# Side-chain changes in an antibody Fv against a GatB/Yqey domain protein

The target is a GatB/Yqey domain protein from the Microgenomates group, possibly a single domain of it: MIAKTLQTKIGEAMKAHDETRTSTLRLLLSAFNYEQINKQHDLTEEEELAVIRREAKKRKEAVEMYKGAGADDRATKEEAELAILQEYLPPEMGEEELAKIIDEAFTQRKSSRIC

The starting antibody Fv is: VH: QVQLVQSGAEVKKPGSSVKVSCKASGGTSSNLGISWVRQAPGQGLEWMGWIASGFDFVNYAQKFQGRVIITADESSNTAYMELNSLKSEDTAVYYCAKGPEDDVDGRSYYSDEGLDIWGQGTMVTVSS VL: DIVLTQTPLSLPVSLGDQASISCRSSQSLVDIYGDNALHWYLQKPGQSPKLLIYKASNRYSGVPDRFSGSGSGTDFTLKISRVEAEDLGVYFCSQSKSIHSTTFGAGTKLELK

Backbone model:
Amino acid sequence: MIAKTLQTKIGEAMKAHDETRTSTLRLLLSAFNYEQINKQHDLTEEEELAVIRREAKKRKEAVEMYKGAGADDRATKEEAELAILQEYLPPEMGEEELAKIIDEAFTQRKSSRIC
Amino acid sequence: QVQLVQSGAEVKKPGSSVKVSCKASGGTSSNLGISWVRQAPGQGLEWMGWIASGFDFVNYAQKFQGRVIITADESSNTAYMELNSLKSEDTAVYYCAKGPEDDVDGRSYYSDEGLDIWGQGTMVTVSS
Amino acid sequence: DIVLTQTPLSLPVSLGDQASISCRSSQSLVDIYGDNALHWYLQKPGQSPKLLIYKASNRYSGVPDRFSGSGSGTDFTLKISRVEAEDLGVYFCSQSKSIHSTTFGAGTKLELK
Repeated sequence: MIAKTLQTKIGEAMKAHDETRTSTLRLLLSAFNYEQINKQHDLTEEEELAVIRREAKKRKEAVEMYKGAGADDRATKEEAELAILQEYLPPEMGEEELAKIIDEAFTQRKSSRIC
Repeated sequence: QVQLVQSGAEVKKPGSSVKVSCKASGGTSSNLGISWVRQAPGQGLEWMGWIASGFDFVNYAQKFQGRVIITADESSNTAYMELNSLKSEDTAVYYCAKGPEDDVDGRSYYSDEGLDIWGQGTMVTVSS
Repeated sequence: DIVLTQTPLSLPVSLGDQASISCRSSQSLVDIYGDNALHWYLQKPGQSPKLLIYKASNRYSGVPDRFSGSGSGTDFTLKISRVEAEDLGVYFCSQSKSIHSTTFGAGTKLELK
């Protein structure tokens, strides 16, 4: 269960003076706590992954908007938070993402990307 | 509850411009995420573009690129849509609308959960 | 350029009938996180559109349970189990797969026979 390890990971990030990781993982822990209250039970692994995906999607969309606005410094901050959240997503997501890129390259071969 | 209140109806001549305002009230966020959607008489809905003011981000539908300017004034919680070089086919009701927002650590994130709050609409008539 | 095709464009019904409205997308609306970015709206005469269903199957707050949405990928359906007079109007699907843009279907007019 990811939630059980999260407090330990926060402590490690604090000791390392990793401010971005510390704040990102605290926000994730808060999101888990809100979801647990709403569901009125401990989260299953699938429910934990759904919360992480939701939090990651927020950052991914923010990166796209900041880059579109030319605010690269703010985009870099959101990218760093996204990368931290993605550490908790399953490896097969990366494989599905790659397969999707290959399919899009094979069928489209255009500059279209996530937008 | 958040409400979107739009400026009143306008009658314009071809070749002129119109600027419609959309004031958000009852919200908690200083940032504005506002979409603009129009509807010609008897026709469907047509998305024109949106502004995410907390990100300094604006995007326009390709059809309106070059003719529409969407801005926001965060101090007054008001968004604006300006449409230039008006033609008779621009006669329509213009809506502003917003979706859910989630404030996290002083940043607003916008949810892809549809447009749940709509303004009352602003009729713009383009005639000679 | 995601195109949404609604069928039928006009749906005559009697009160109490079941109604079914289709929305087909030219591209998959499933993102890498598994969400379908497809939403349904009802517009009654003289009113602003109102959100009914978001992310294909989630009823918006206050929407009666006779409304249900289903589908994934490219094919989506809105069903009304028993049509009431207040359900008459035009139904639009919309997609927002990229937060940067939105498109609407042409609409389906639900009207009395």

The site is largely helical, with a hydrophobic patch at A62, M65 and Y66 flanked by basic K57 and K58 and acidic E61, E78 and E81. Binder residues carry the prefix H: or L: for the heavy or light chain, target residues carry none, and numbering is sequential along each chain. All structures and binding changes described here are computed, not observed. Each design is compared with the parent sequence, the best one so far.

## The heavy-chain loops and CDR-L3

The predicted effect of H:G54V/H:D112I on binding is a large reduction. In the parent sequence, H:G54 grazes Y66 and H:D112 forms a salt bridge with K57. Isoleucine cannot keep that bridge, and valine may strain a loop built around glycine, but the variant has no reliable pose in which to check either idea.

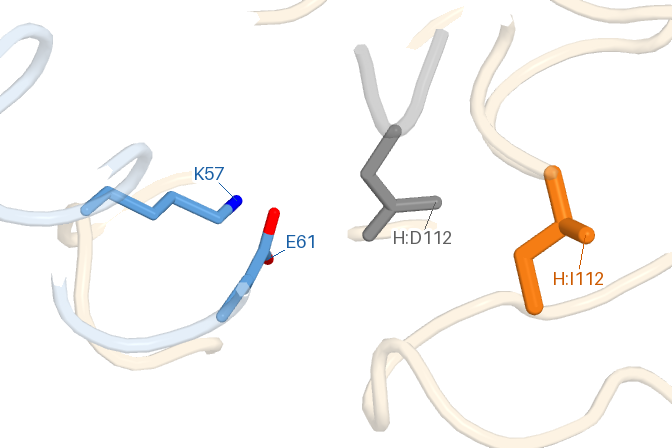
H:D112I is laid onto the parent pose beside K57 and E61, with the old side chain gray, the new one orange and target residues blue. Only one of the repeated predictions is pictured each time, with dashes for its possible hydrogen bonds; some don't hold up in repeat predictions, and the text doesn't count them.

H:Y109F/H:Y110T/L:S98D/L:I99V is predicted to make a far poorer binder, again without a dependable pose. In the parent, H:Y109 lies against K58, A62 and E78 and hydrogen-bonds to E78, which phenylalanine cannot do. H:Y110 and L:I99 meet E61 and M65, the former only lightly, while L:S98 has no lasting contact. The loss cannot be assigned to one change.

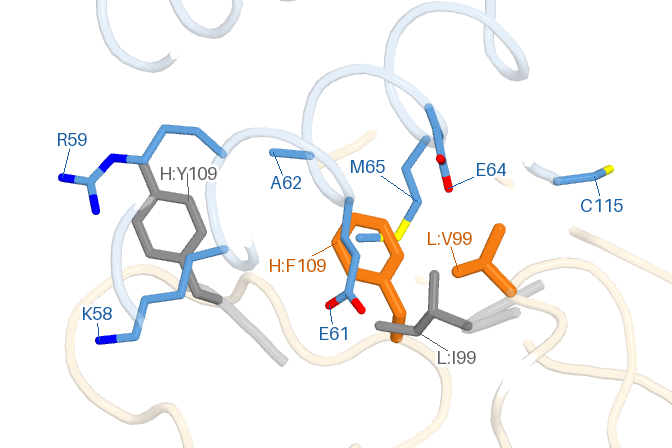
H:Y109F and L:I99V are laid onto the parent pose near K58, E61, A62 and M65.

With H:F57Y/H:D116N, modelled association seems to improve, and this design becomes the parent sequence. The tyrosine keeps the ring's contact with M65 and also reaches G68, where the lack of a side chain leaves room. Position H:116 stays clear of the target. The pose shifts, bringing H:D103 to Y34 and H:V104 to A31, while H:R107 leaves E81 and the like-charged R59 and K77. The gain may therefore be spread across the interface.

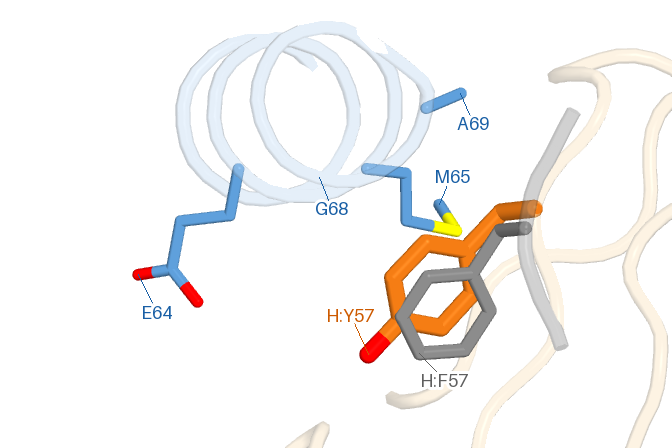
H:F57Y is shown with E64, M65, G68 and A69.

## CDR-L1, CDR-L3 and the M65 patch

For L:V30L/L:I32K/L:S96R/L:I99V, the computed change in binding is an increase, and all four are carried forward. Where serine made no contact, the long, positive L:R96 forms a salt bridge with E61, a plausible source of the gain. L:L30 newly reaches E95, and L:V99 adds M65 to its contacts with E61 and E64. L:K32 gives up isoleucine's packing on K60 and only brushes E92 and L98. The pose moves again, restoring the H:R107 bridge to E81 and dropping the Y34 and A31 contacts.

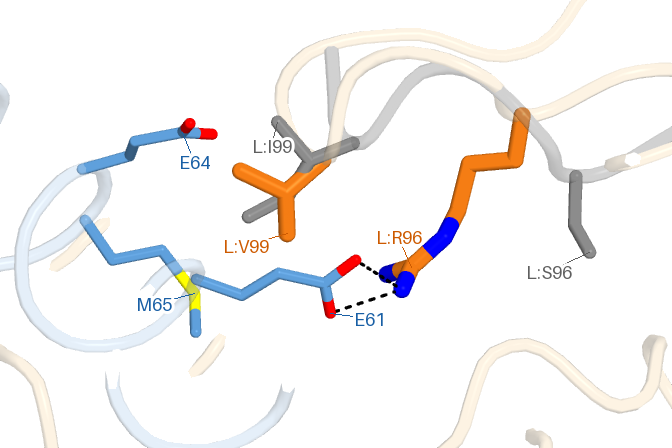
L:I99V and L:S96R are shown with E61, E64 and M65.

The expected effect of H:F55Y/L:Y33A is weaker binding, so the parent stands. H:Y55 covers A62, M65 and Y66 just as phenylalanine does. The L:Y33 ring, however, spans R53, A56, K57 and K60, whose aliphatic portions suit an aromatic face, whereas alanine scarcely reaches R53. The bridges from L:D35 to K57 and L:R96 to E61 also disappear. Removing the ring is the likelier cause.

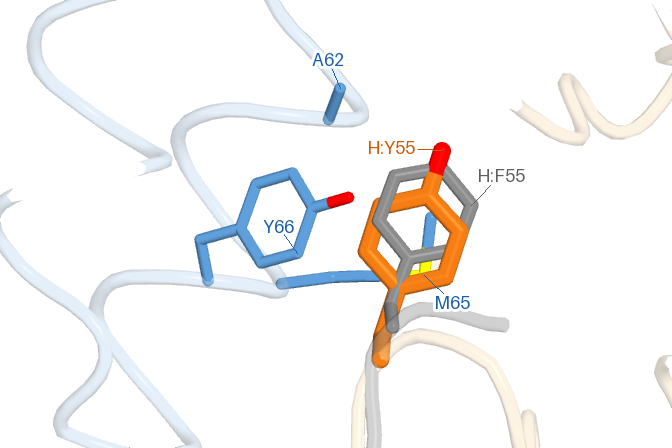
H:F55Y is shown with A62, M65 and Y66.

H:G54S/H:F55M/H:D103L/L:A37S is predicted to give a better binder and becomes the parent sequence. Flexible, nonpolar methionine keeps all three contacts with A62, M65 and Y66, so this patch does not seem to need a ring. H:S54 lightly touches R74, as glycine did, and neighbouring H:D56 gains a salt bridge to it. Positions H:103 and L:37 make no stable contact before or after. The new bridge may outweigh the packing lost at G68, E61 and E64, though no change is tested alone.

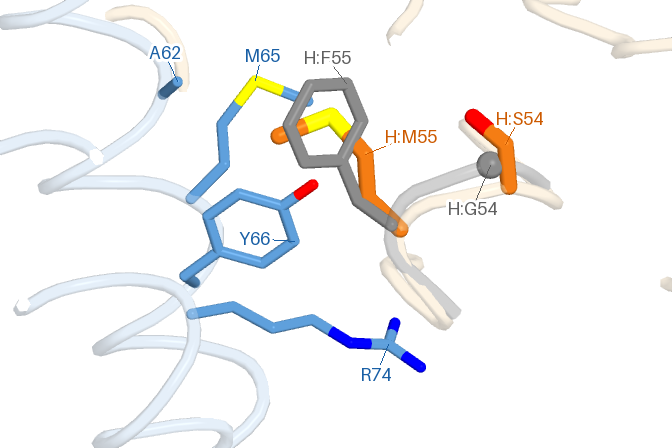
H:F55M and H:G54S are shown with A62, M65, Y66 and R74.

## The charged flanks and CDR-H3

With H:D56I/H:D112Y, predicted association deteriorates sharply, and both changes are discarded. Isoleucine loses the bridge to R74 and only skims that residue and A69. H:Y112 packs against K57 and E61, where aspartate hardly touched E61, but H:Y109 loses its hold on E78. Added nonpolar contact appears to be poor compensation for these polar pairings.

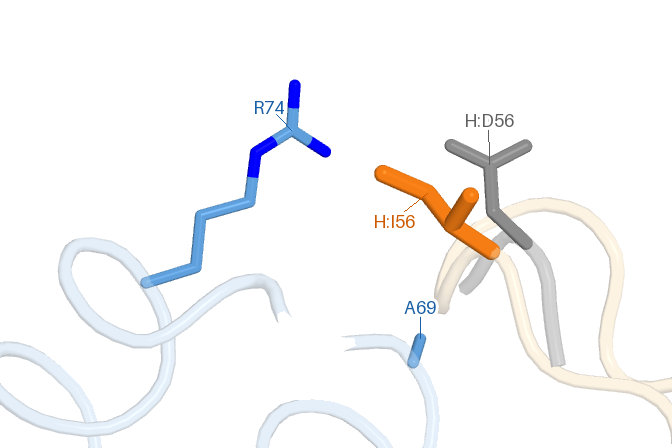
H:D56I is shown with A69 and R74.

The modelled change in binding for H:Y109G/L:H100K is a decrease, leaving the parent in place. Glycine removes the packing on K58, A62 and E78 along with the hydrogen bond, and probably loosens the loop. Lysine might be expected to suit E64, yet it loses the contact that histidine makes there. The H:D56 bridge to R74 is lost as well.

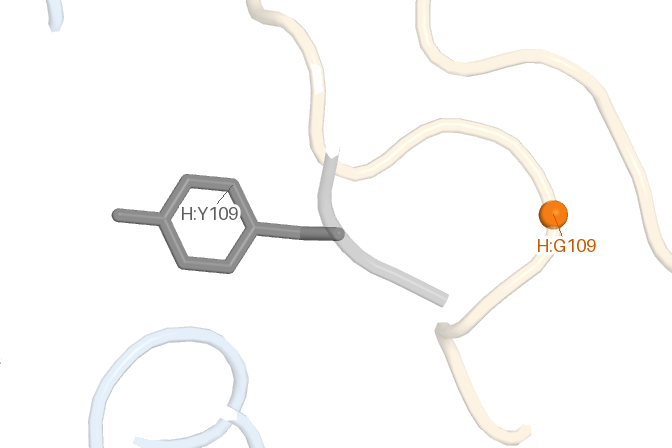
H:Y109G is shown with the parent binder laid onto the new pose and no target residue near enough to draw.

The predicted effect of H:A52L/H:D102S/H:R107E/H:Y109F is a large loss of binding, and none is kept. Serine gives up the salt bridge to K58. Reversing the charge at H:107 removes bridges to E78 and E81, which probably matter more than arginine's unfavourable proximity to R59 and K77. In the shifted pose, H:F109 has no persistent contact, and the R74 and E61 bridges break. Closer packing of H:L52 on M65 does not rescue the design.

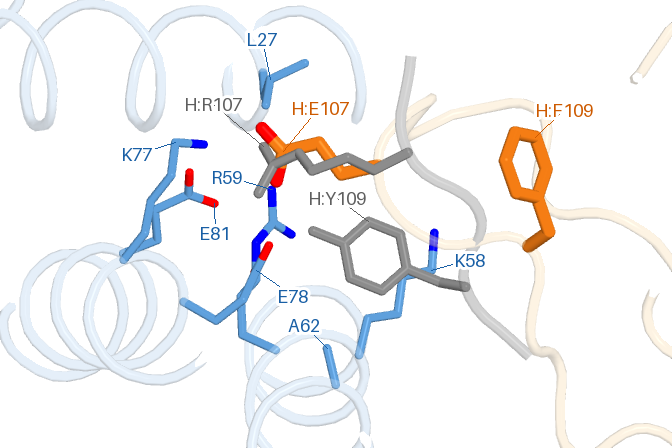
H:Y109F and H:R107E are shown with K58, R59, A62, K77, E78 and E81.

## Peripheral positions and the K57–K60 face

H:G33A/H:V58I is predicted to leave binding essentially unchanged and is not adopted. Neither position engages the target before or after, and each change adds only one carbon. The sole new contact is between L:V99 and E61.

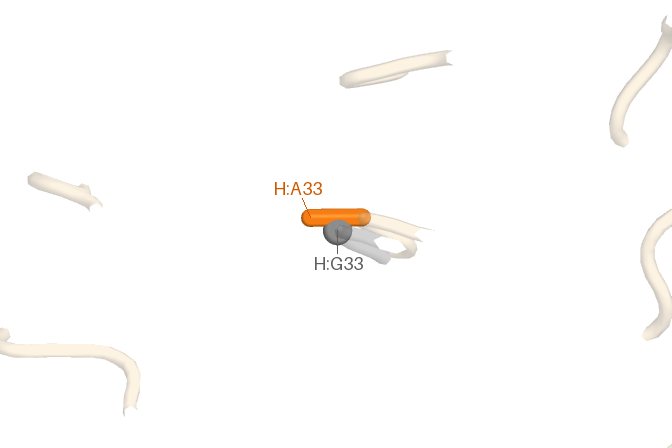
H:G33A is shown with no target residue near enough to draw.

With H:M55F/L:K32D/L:Y33F/L:D35E, computed association seems to weaken, so the parent is retained. L:D32 turns a like-charge encounter with K60 into a salt bridge, L:F33 keeps the tyrosine's contacts and adds L89, and H:F55 covers the same patch as methionine. However, the longer L:E35 loses the bridge to K57, which H:D112 takes up, and H:D56 parts from R74. These losses may be responsible, although the contacts do not clearly explain the balance.

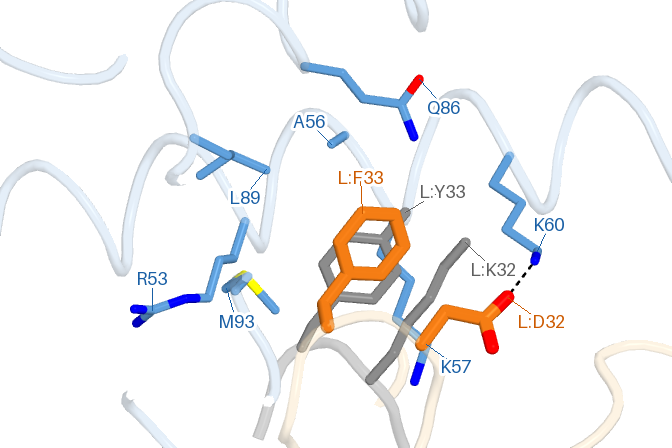
L:Y33F and L:K32D are shown with R53, A56, K57, K60 and L89.

For H:S53T/H:L115F, the predicted change in binding is negligible, and the parent stays. The old and new side chains all lack sustained contact with the target, and the interface gains only the packing of L:V99 on E61.

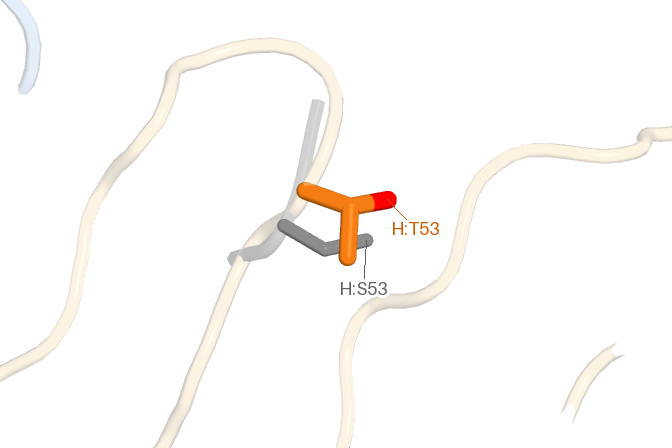
H:S53T is shown with no target residue near enough to draw.

## CDR-H2 and the E61 contact

The expected effect of H:M55D/H:Y57R/L:K32R/L:R96V is a severe reduction in binding, with no trustworthy pose, and the design is set aside. Two side chains that cover M65 become charged, which would be costly on a hydrophobic patch. Valine cannot replace the L:R96 bridge to E61, and L:R32 keeps the positive charge that the parent holds near K60.

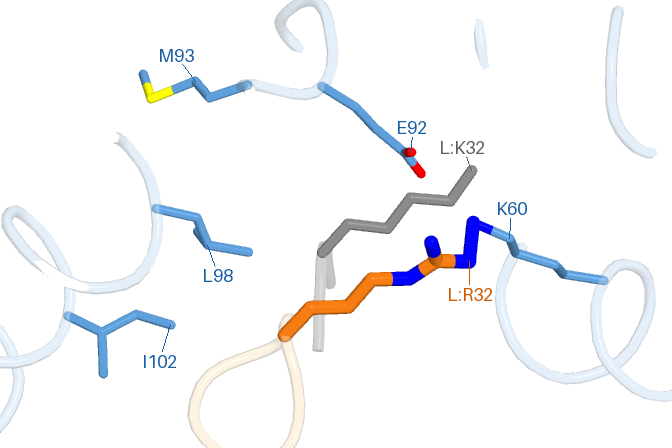
L:K32R is shown with K60, E92, M93, L98 and I102.

H:Y57W/H:S111A/L:S28Q/L:R96I is predicted to make a much poorer binder and is also dropped. Tryptophan keeps M65 and reaches G68, L:Q28 packs on I102 where serine only grazed A99, and H:111 remains out of contact. Isoleucine abolishes the E61 bridge, and as the pose shifts H:Y109 loses A62 and its hydrogen bond to E78. Both designs that make L:96 nonpolar fare badly, which suggests that its charge matters, although each carries other changes.

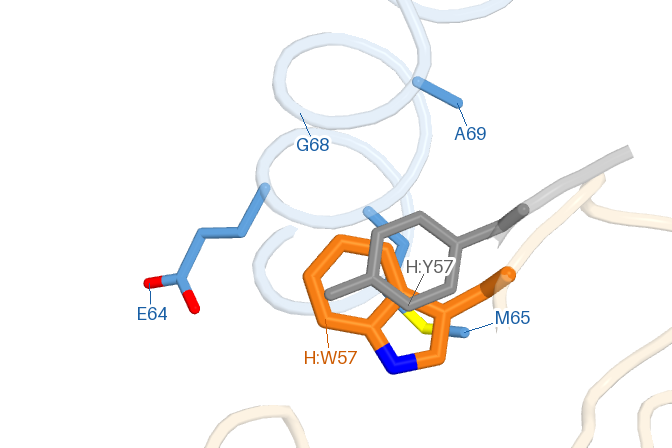
H:Y57W is shown with E64, M65, G68 and A69.

## The interface as a whole

The best design combines H:G54S/H:F55M/H:F57Y/H:D103L/H:D116N with L:V30L/L:I32K/L:A37S/L:S96R/L:I99V. It is predicted to bind far better than the starting Fv, with a confidently modelled interface.

Its sequence is: VH: QVQLVQSGAEVKKPGSSVKVSCKASGGTSSNLGISWVRQAPGQGLEWMGWIASSMDYVNYAQKFQGRVIITADESSNTAYMELNSLKSEDTAVYYCAKGPEDLVDGRSYYSDEGLNIWGQGTMVTVSS VL: DIVLTQTPLSLPVSLGDQASISCRSSQSLLDKYGDNSLHWYLQKPGQSPKLLIYKASNRYSGVPDRFSGSGSGTDFTLKISRVEAEDLGVYFCSQRKSVHSTTFGAGTKLELK

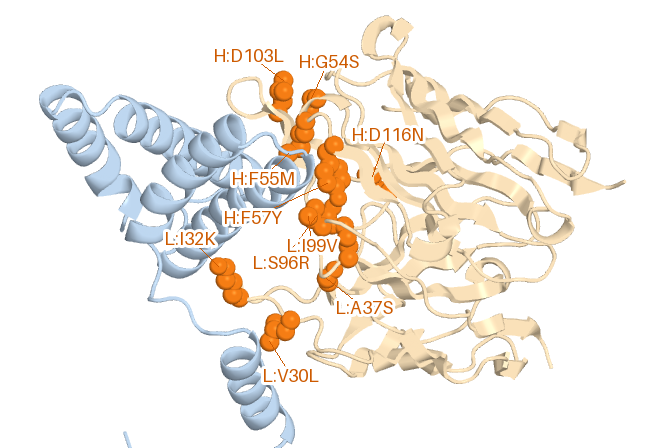
The final complex is shown with the target pale blue, the binder pale orange and side chains that differ from the start as orange spheres.

The predictions favor a hydrophobic centre surrounded by complementary charges. H:W50, H:M55, H:Y57 and L:V99 cover M65 with aromatic or aliphatic side chains. A ring at L:33 lies across R53, A56, K57 and K60, and tyrosine at H:109 both packs and hydrogen-bonds to E78. Around them, the favored residues are aspartates at H:56 for R74, H:102 for K58, and L:31 and L:35 for K57, with arginines at L:96 for E61 and H:107 for E78 and E81. L:K97 adds a bridge to E95.

Because the changes come in groups, these preferences are inferences. The predictions argue against placing charges on the M65 patch, stripping the ring from L:33, replacing H:Y109, or trading salt bridges for nonpolar bulk. Conservative changes away from the interface offer little on their own.